# Mutating an antibody Fv against the toxin RelE

## The starting design

The starting design was an antibody Fv modelled with its CDR-H3 loop lying along a strand of RelE, an addiction module toxin from Fusobacterium. All structures and binding effects described here were predicted by computation, and none was measured in a laboratory.

Target sequence (possibly a single domain): MFKDNVDEIELIIKYSKLVEKFFEKHLDIENQFLKNLEAFYIGKEKNIDIKKLKGTIIPQYRMRIGSYRVIFTVNKESIKVYSIYVEKAGSRGEIYKN

Starting Fv: VH: EVQLVESGGGLVQPGRSLRLSCAASGFNLILHDHNWVRQAPGKGLEWVSGISRFDGSISYADSVQGRFTISRDNGKNSLYLQMNSLRAEDTALYFCAKTGGFIYVERDKDVWGQGTMVTVSS VL: QSELTQPRSVSGSPGQSVTISCTGSSSNMGFGNFVHWYQQHPGKAPKLLISGNTNRESGVPDRFSGSKSGNTASLTISGLQAEDEADYYCQSRDRPKKTRVFGTGTDVTVL

Binder residues carry H: for the heavy chain or L: for the light chain, and target residues have no prefix. Numbering is sequential along each chain.

The backbones of H:F102, H:Y104 and H:E106 formed hydrogen bonds with the strand's backbone at L11 and I13. Between them, H:I103 and H:V105 touched both the strand and the helix carrying L34 and E38. H:L31, H:R53 and H:F54 also met that helix, while the light chain lay against the stretch from E8 to I12 and the region around V81. Each round mutated the best design so far, called the baseline, and was compared with it.

## CDR-H3 and the neighbouring CDR-H2

Round 1 made H:V105F, replacing a valine that nestled against I13, Y15 and L34. Predicted affinity decreased sharply, and the mutation was dropped. The variant could not be placed reliably on the target, probably because the space between strand and helix was too small for a phenyl ring.

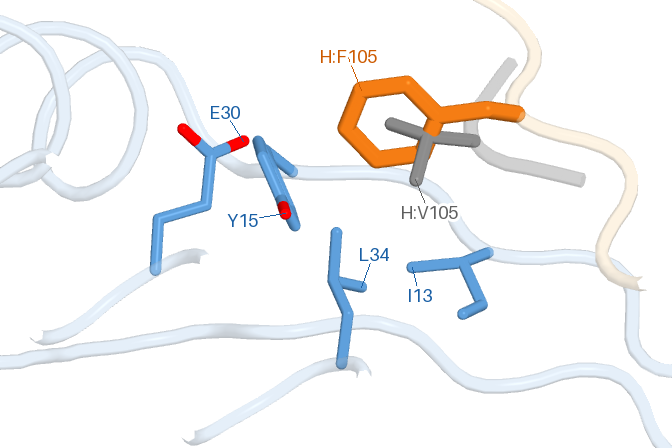
H:V105F beside I13, Y15, E30 and L34, with the old side chain in gray, the new one in orange and target residues in blue. Throughout, dashed lines are the polar contacts of just the one model drawn; some don't hold up in repeat predictions, and the text doesn't count them.

Round 2 tried H:D55S, at an aspartate with no consistent target contact. Predicted affinity was essentially unchanged, so the baseline stayed. The serine only grazed E38, and a few contacts elsewhere lapsed, including that of H:R53 with L34. The position seemed to contribute little.

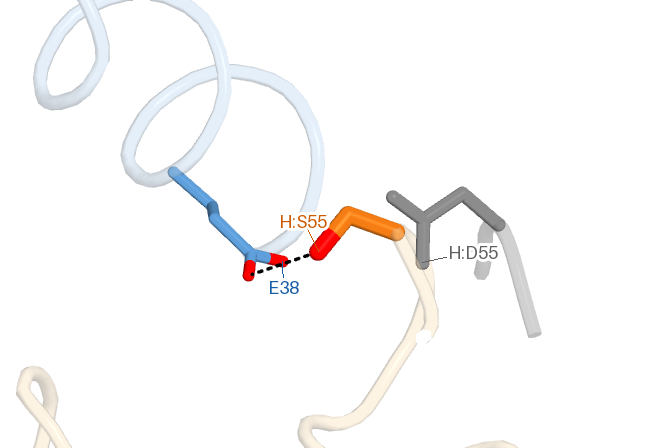
H:D55S shown with target residue E38.

## CDR-L3 and the acidic loop

Round 3 introduced L:R95F. The arginine had rested on E8 and hydrogen-bonded to its backbone. Predicted affinity increased, and the variant became the baseline. The phenylalanine gave up the hydrogen bond but lay against both E8 and E10. The arginine had formed no salt bridge despite its acidic surroundings, so a ring covering the carbon portions of the glutamates may have used the space better.

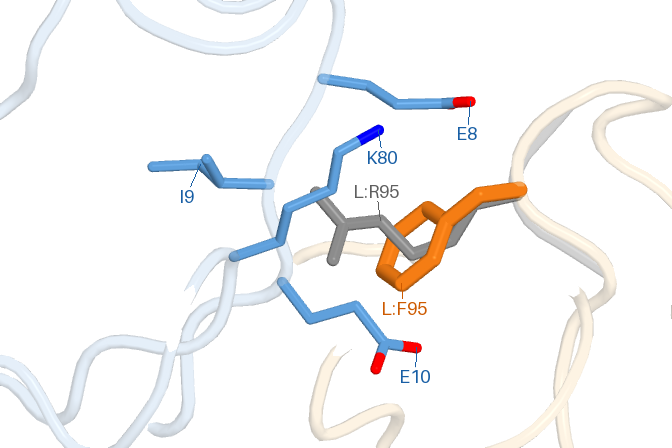
L:R95F with E8, I9, E10 and K80, the old binder superimposed on the new pose.

## The strand, the helix and their margins

Round 4 combined H:Y104V with H:V105F. The tyrosine had touched I12 while its backbone paired with L11 and I13, and the valine had contacted Y15 and L34. Predicted affinity was far lower, and neither mutation was kept. No dependable pose emerged. Round 1 suggested that the bulk at H:105 was enough to explain this, leaving the effect of H:Y104V unknown.

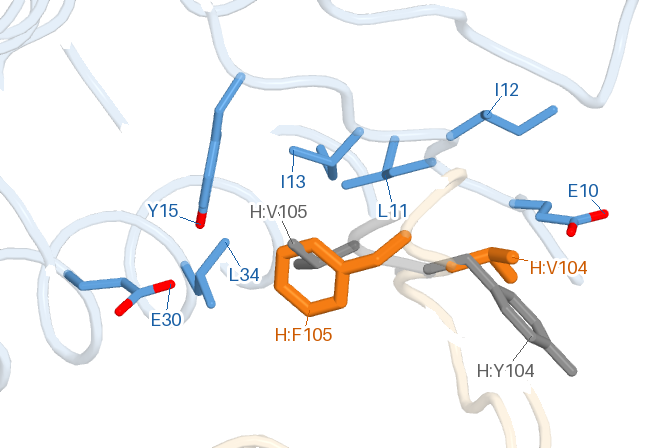
H:Y104V and H:V105F with E10 through I13, Y15, E30 and L34.

In round 5, H:F54L replaced a ring that leaned on L34 and K35 in the baseline. Predicted affinity decreased, so the phenylalanine stayed. The leucine touched K35 and E38 but no longer L34, which suggested that the larger ring helped by reaching this hydrophobic part of the helix.

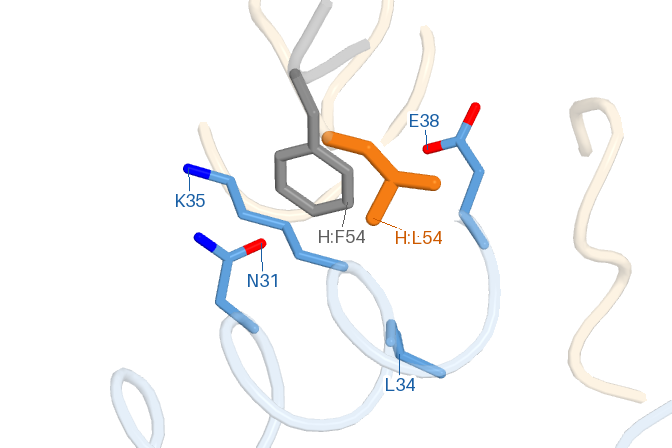
H:F54L with N31, L34, K35 and E38.

Round 6 paired H:L31Y with L:K98G, where the leucine had touched N31 and the lysine E8. Predicted affinity held about level, and the pair was not adopted. The tyrosine still met N31, while the glycine made no lasting contact. Unless their effects cancelled, neither change appeared to matter much.

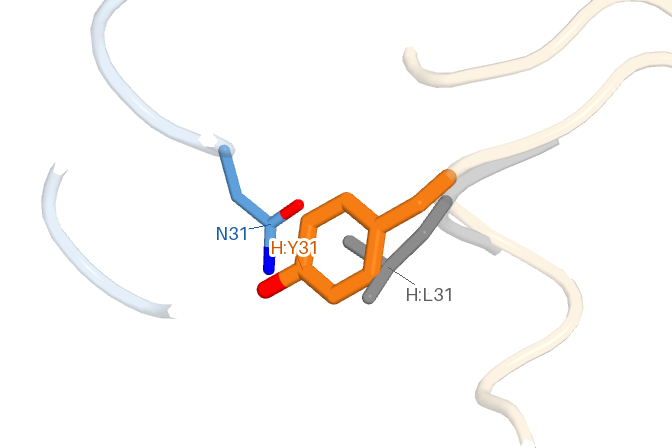
H:L31Y shown with target residue N31.

Round 7 made H:Y104V and L:F95Y. H:Y104 had covered I12 alongside its backbone bonds, and L:F95 had lain on E8 and E10. The result was a lower predicted affinity, and the baseline stood. H:V104 kept the backbone bonds but lost I12. L:Y95 touched D7 and E8, and a salt bridge between L:R93 and E10 disappeared. Poorer coverage of I12 or E10 could have been responsible, but the mutations were not separated.

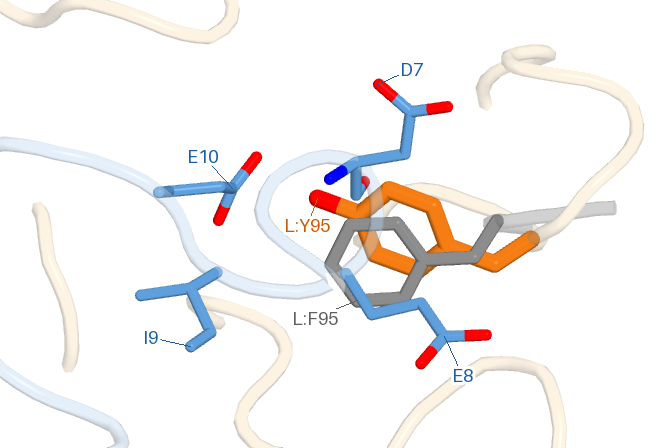
L:F95Y with D7, E8, I9 and E10, the old binder overlaid on the new pose.

## CDR-H3 and the CDR1 loops

Round 8 brought together H:D55S, H:F102R and L:N33A. The aspartate had no stable contact, the phenylalanine touched E8 and I42 with its backbone bonded to L11, and the asparagine brushed E10. Predicted affinity was higher, and all three entered the baseline. H:R102 kept the L11 bond and the I42 contact and added a salt bridge to E38. H:S55 met F2, L:A33 skimmed E10 and V81, and H:E106 gained contact with I12. A positive charge plausibly suited this acidic neighbourhood, although the arginine was never tested alone.

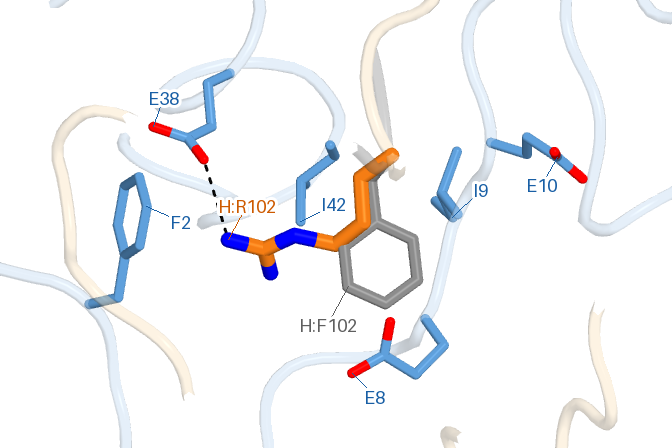
H:F102R among F2, E8, I9, E10, E38 and I42.

Round 9 tested H:N28S, at a CDR-H1 asparagine that made no regular contact with the target. There was no appreciable change in predicted affinity, and the asparagine was retained. The serine did not engage the target either, which probably explained the result, although L:F34 lost a backbone hydrogen bond to E10.

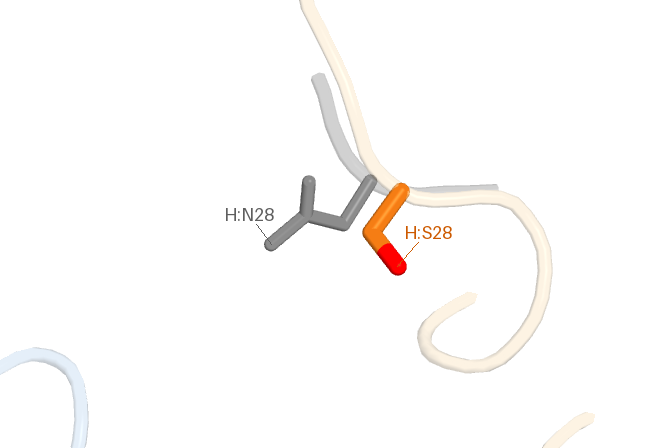
H:N28S, with no target residue near enough to draw.

Round 10 combined H:G101T and H:V105E. The glycine had no persistent contact, whereas the valine sat among I13, Y15 and L34. Predicted affinity decreased steeply, and both were discarded. The model gave no trustworthy pose. Burying a carboxylate in a hydrophobic site was the likely cost, though replacing the glycine might also have strained the loop.

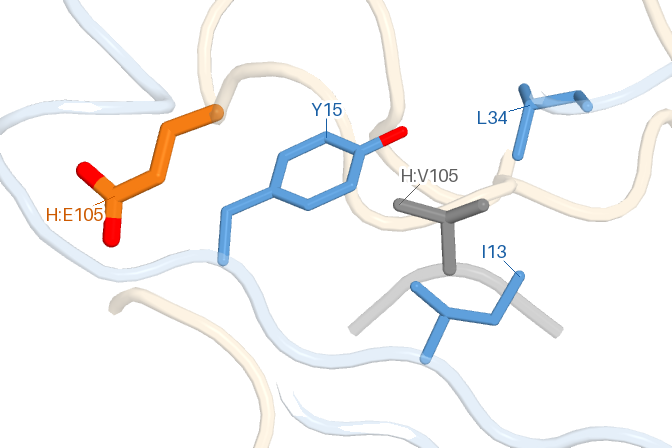
H:V105E with I13, Y15 and L34, the variant placed on the earlier design's pose.

In round 11, L:F31L changed a residue that rested on K80 and made a backbone hydrogen bond to S78. Predicted affinity stayed much the same, and the baseline was kept. The leucine preserved the S78 bond but lost K80, and L:F34 no longer packed against E10. The ring's contact with K80 therefore seemed dispensable.

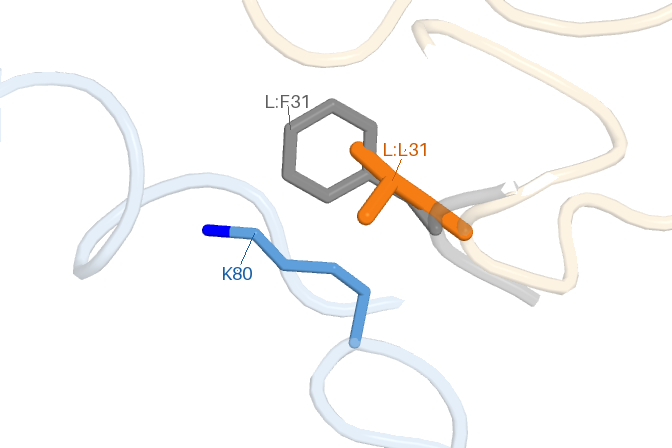
L:F31L shown with target residue K80.

## CDR-H3 and CDR-L2 around I12

Round 12 made H:R102A, H:V105P and L:N55Y. The arginine had engaged L11, E38 and I42, the valine had touched I13, Y15 and L34, and the asparagine had just reached I12. Predicted affinity was much lower, and the set was rejected. No reliable pose was found. Proline lacks a backbone NH and fits poorly in a paired strand, making it a reasonable suspect, but the lost arginine or the added tyrosine could also have contributed.

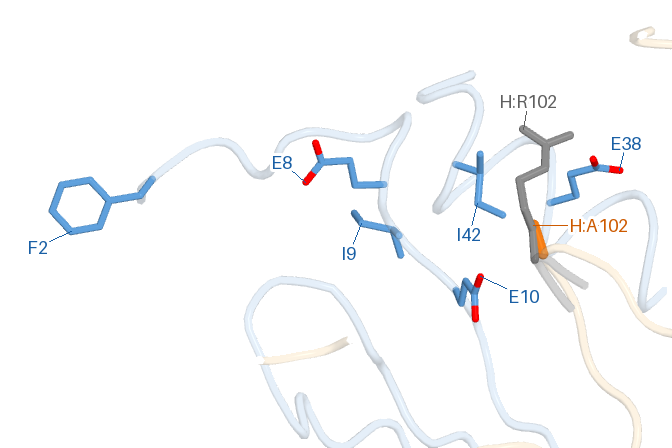
H:R102A among F2, E8, I9, E10, E38 and I42.

Round 13 joined H:Y104L to L:G52D. The tyrosine had lain over I12 while paired with the strand, and the glycine had faintly touched I12 as well. A large decrease in predicted affinity followed, leaving the baseline in place. The leucine kept the backbone bonds but lost I12, and the aspartate came close to the negative charge of E10. The pose shifted, separating H:F54 from E38 and ending the packing of H:R107 against E20. Charge repulsion may have compounded the lost I12 contact.

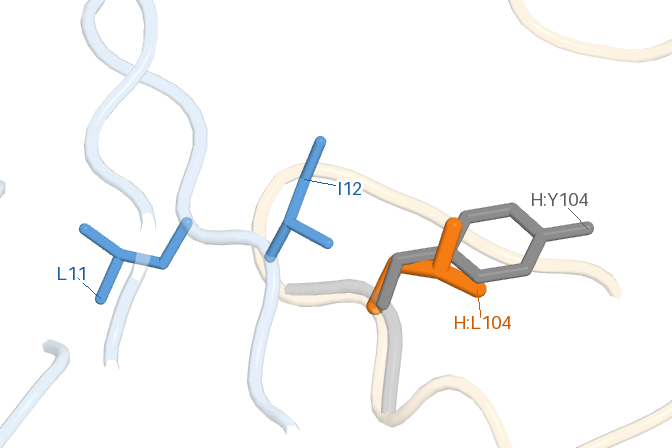
H:Y104L with target residues L11 and I12.

## The loops flanking CDR-H3

Round 14 tried L:F34Y with L:R93Q. The phenylalanine had contacted E10, I12 and V81, with a backbone hydrogen bond to E10, and in this baseline the arginine formed a salt bridge with E8. Predicted affinity decreased, and neither was carried forward. The tyrosine kept the packing without the hydrogen bond, while the glutamine only grazed E10. H:F54 and H:R102 also lost their interactions with E38. Removing a positive charge beside the acidic loop was a plausible cause, though the added hydroxyl could not be excluded.

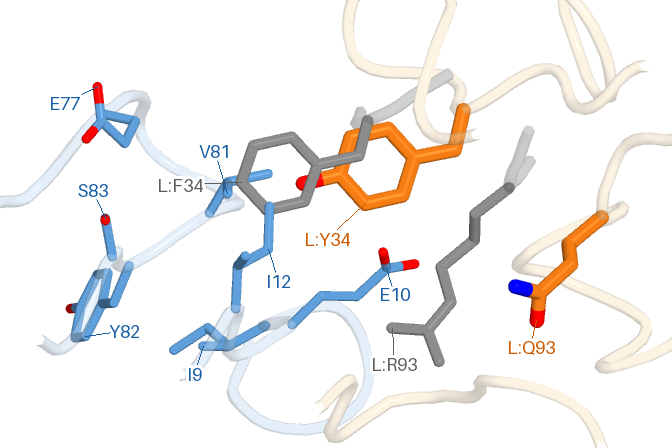
L:F34Y and L:R93Q with target residues including I9, E10, I12 and V81.

Round 15 combined H:L31Y and H:G100L. The leucine had touched N31, and the glycine had no sustained contact. Predicted affinity increased, making this the new baseline. H:Y31 still met N31 and H:L100 did not engage the target, so their own contacts did not explain the gain. Elsewhere, H:R53 took over the E38 salt bridge from H:R102, which hydrogen-bonded to the backbone of V6, while H:V105 lost its packing with I13 and H:R107 its packing with E20. Since H:L31Y had been part of a neutral pair in round 6, H:G100L may have helped by reshaping CDR-H3, but it was not isolated.

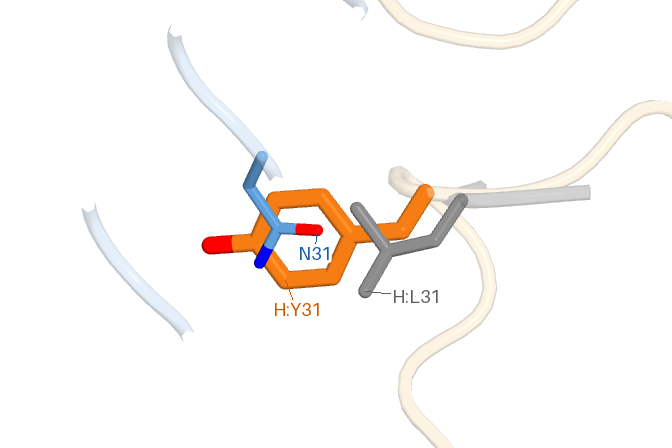
H:L31Y beside target residue N31.

Round 16 made L:F31L, L:G32F and L:F95S. L:F31 had rested on K80, L:G32 had lightly touched E8, E10 and K80, and L:F95 had covered D7, E8 and E10. Predicted affinity was lower, and the baseline remained. The leucine had no stable contact, the new phenylalanine only brushed K80 and V81, and the serine scarcely reached E8. L:F34 gained V81, but L:R93 lost its salt bridge to E10 and H:I103 lost Y41. With L:F31L neutral in round 11, the missing ring at L:95 or the added bulk at L:32 seemed the likelier cause.

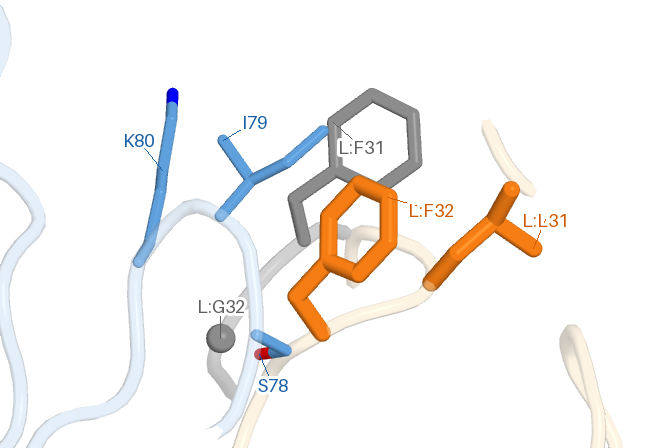
L:G32F and L:F31L with S78, I79 and K80, the old binder superimposed on the new pose.

## What the target wants from a binder

The best design came from round 15, with a confidently modelled interface and a far higher predicted affinity than the start. It carried H:L31Y, H:D55S, H:G100L, H:F102R, L:N33A and L:R95F.

Final Fv: VH: EVQLVESGGGLVQPGRSLRLSCAASGFNLIYHDHNWVRQAPGKGLEWVSGISRFSGSISYADSVQGRFTISRDNGKNSLYLQMNSLRAEDTALYFCAKTLGRIYVERDKDVWGQGTMVTVSS VL: QSELTQPRSVSGSPGQSVTISCTGSSSNMGFGAFVHWYQQHPGKAPKLLISGNTNRESGVPDRFSGSKSGNTASLTISGLQAEDEADYYCQSRDFPKKTRVFGTGTDVTVL

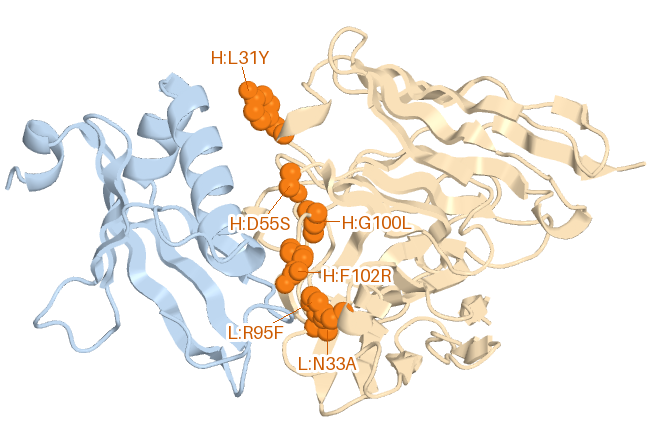
The whole final complex, with the target in pale blue, the binder in pale orange and side chains that differ from the start as orange spheres.

The predictions favored a CDR-H3 that paired its backbone with L11 and I13 and set compact hydrophobic side chains, H:I103 and H:V105, between strand and helix. They preferred phenylalanine to leucine at H:54, against L34. Tyrosine at H:104 covered I12 where valine and leucine did not, although those replacements were only tested alongside other mutations.

Around this core, the favored designs met the target's acidic residues with arginines, ending with H:R53 at E38, H:R107 at E20 and L:R93 at E10, while H:R102 bonded to the backbone of V6, D7 and I9. At L:95, however, a phenylalanine lying across the acidic loop was preferred to arginine. H:28, H:55 and L:31 each tolerated the substitution tried.

The predictions argued most clearly against a bulky ring at H:105. On the weaker evidence of combined mutations, they also disfavored glutamate or proline there, an acidic side chain near E10, and removal of the charge at L:93 or the ring at L:95.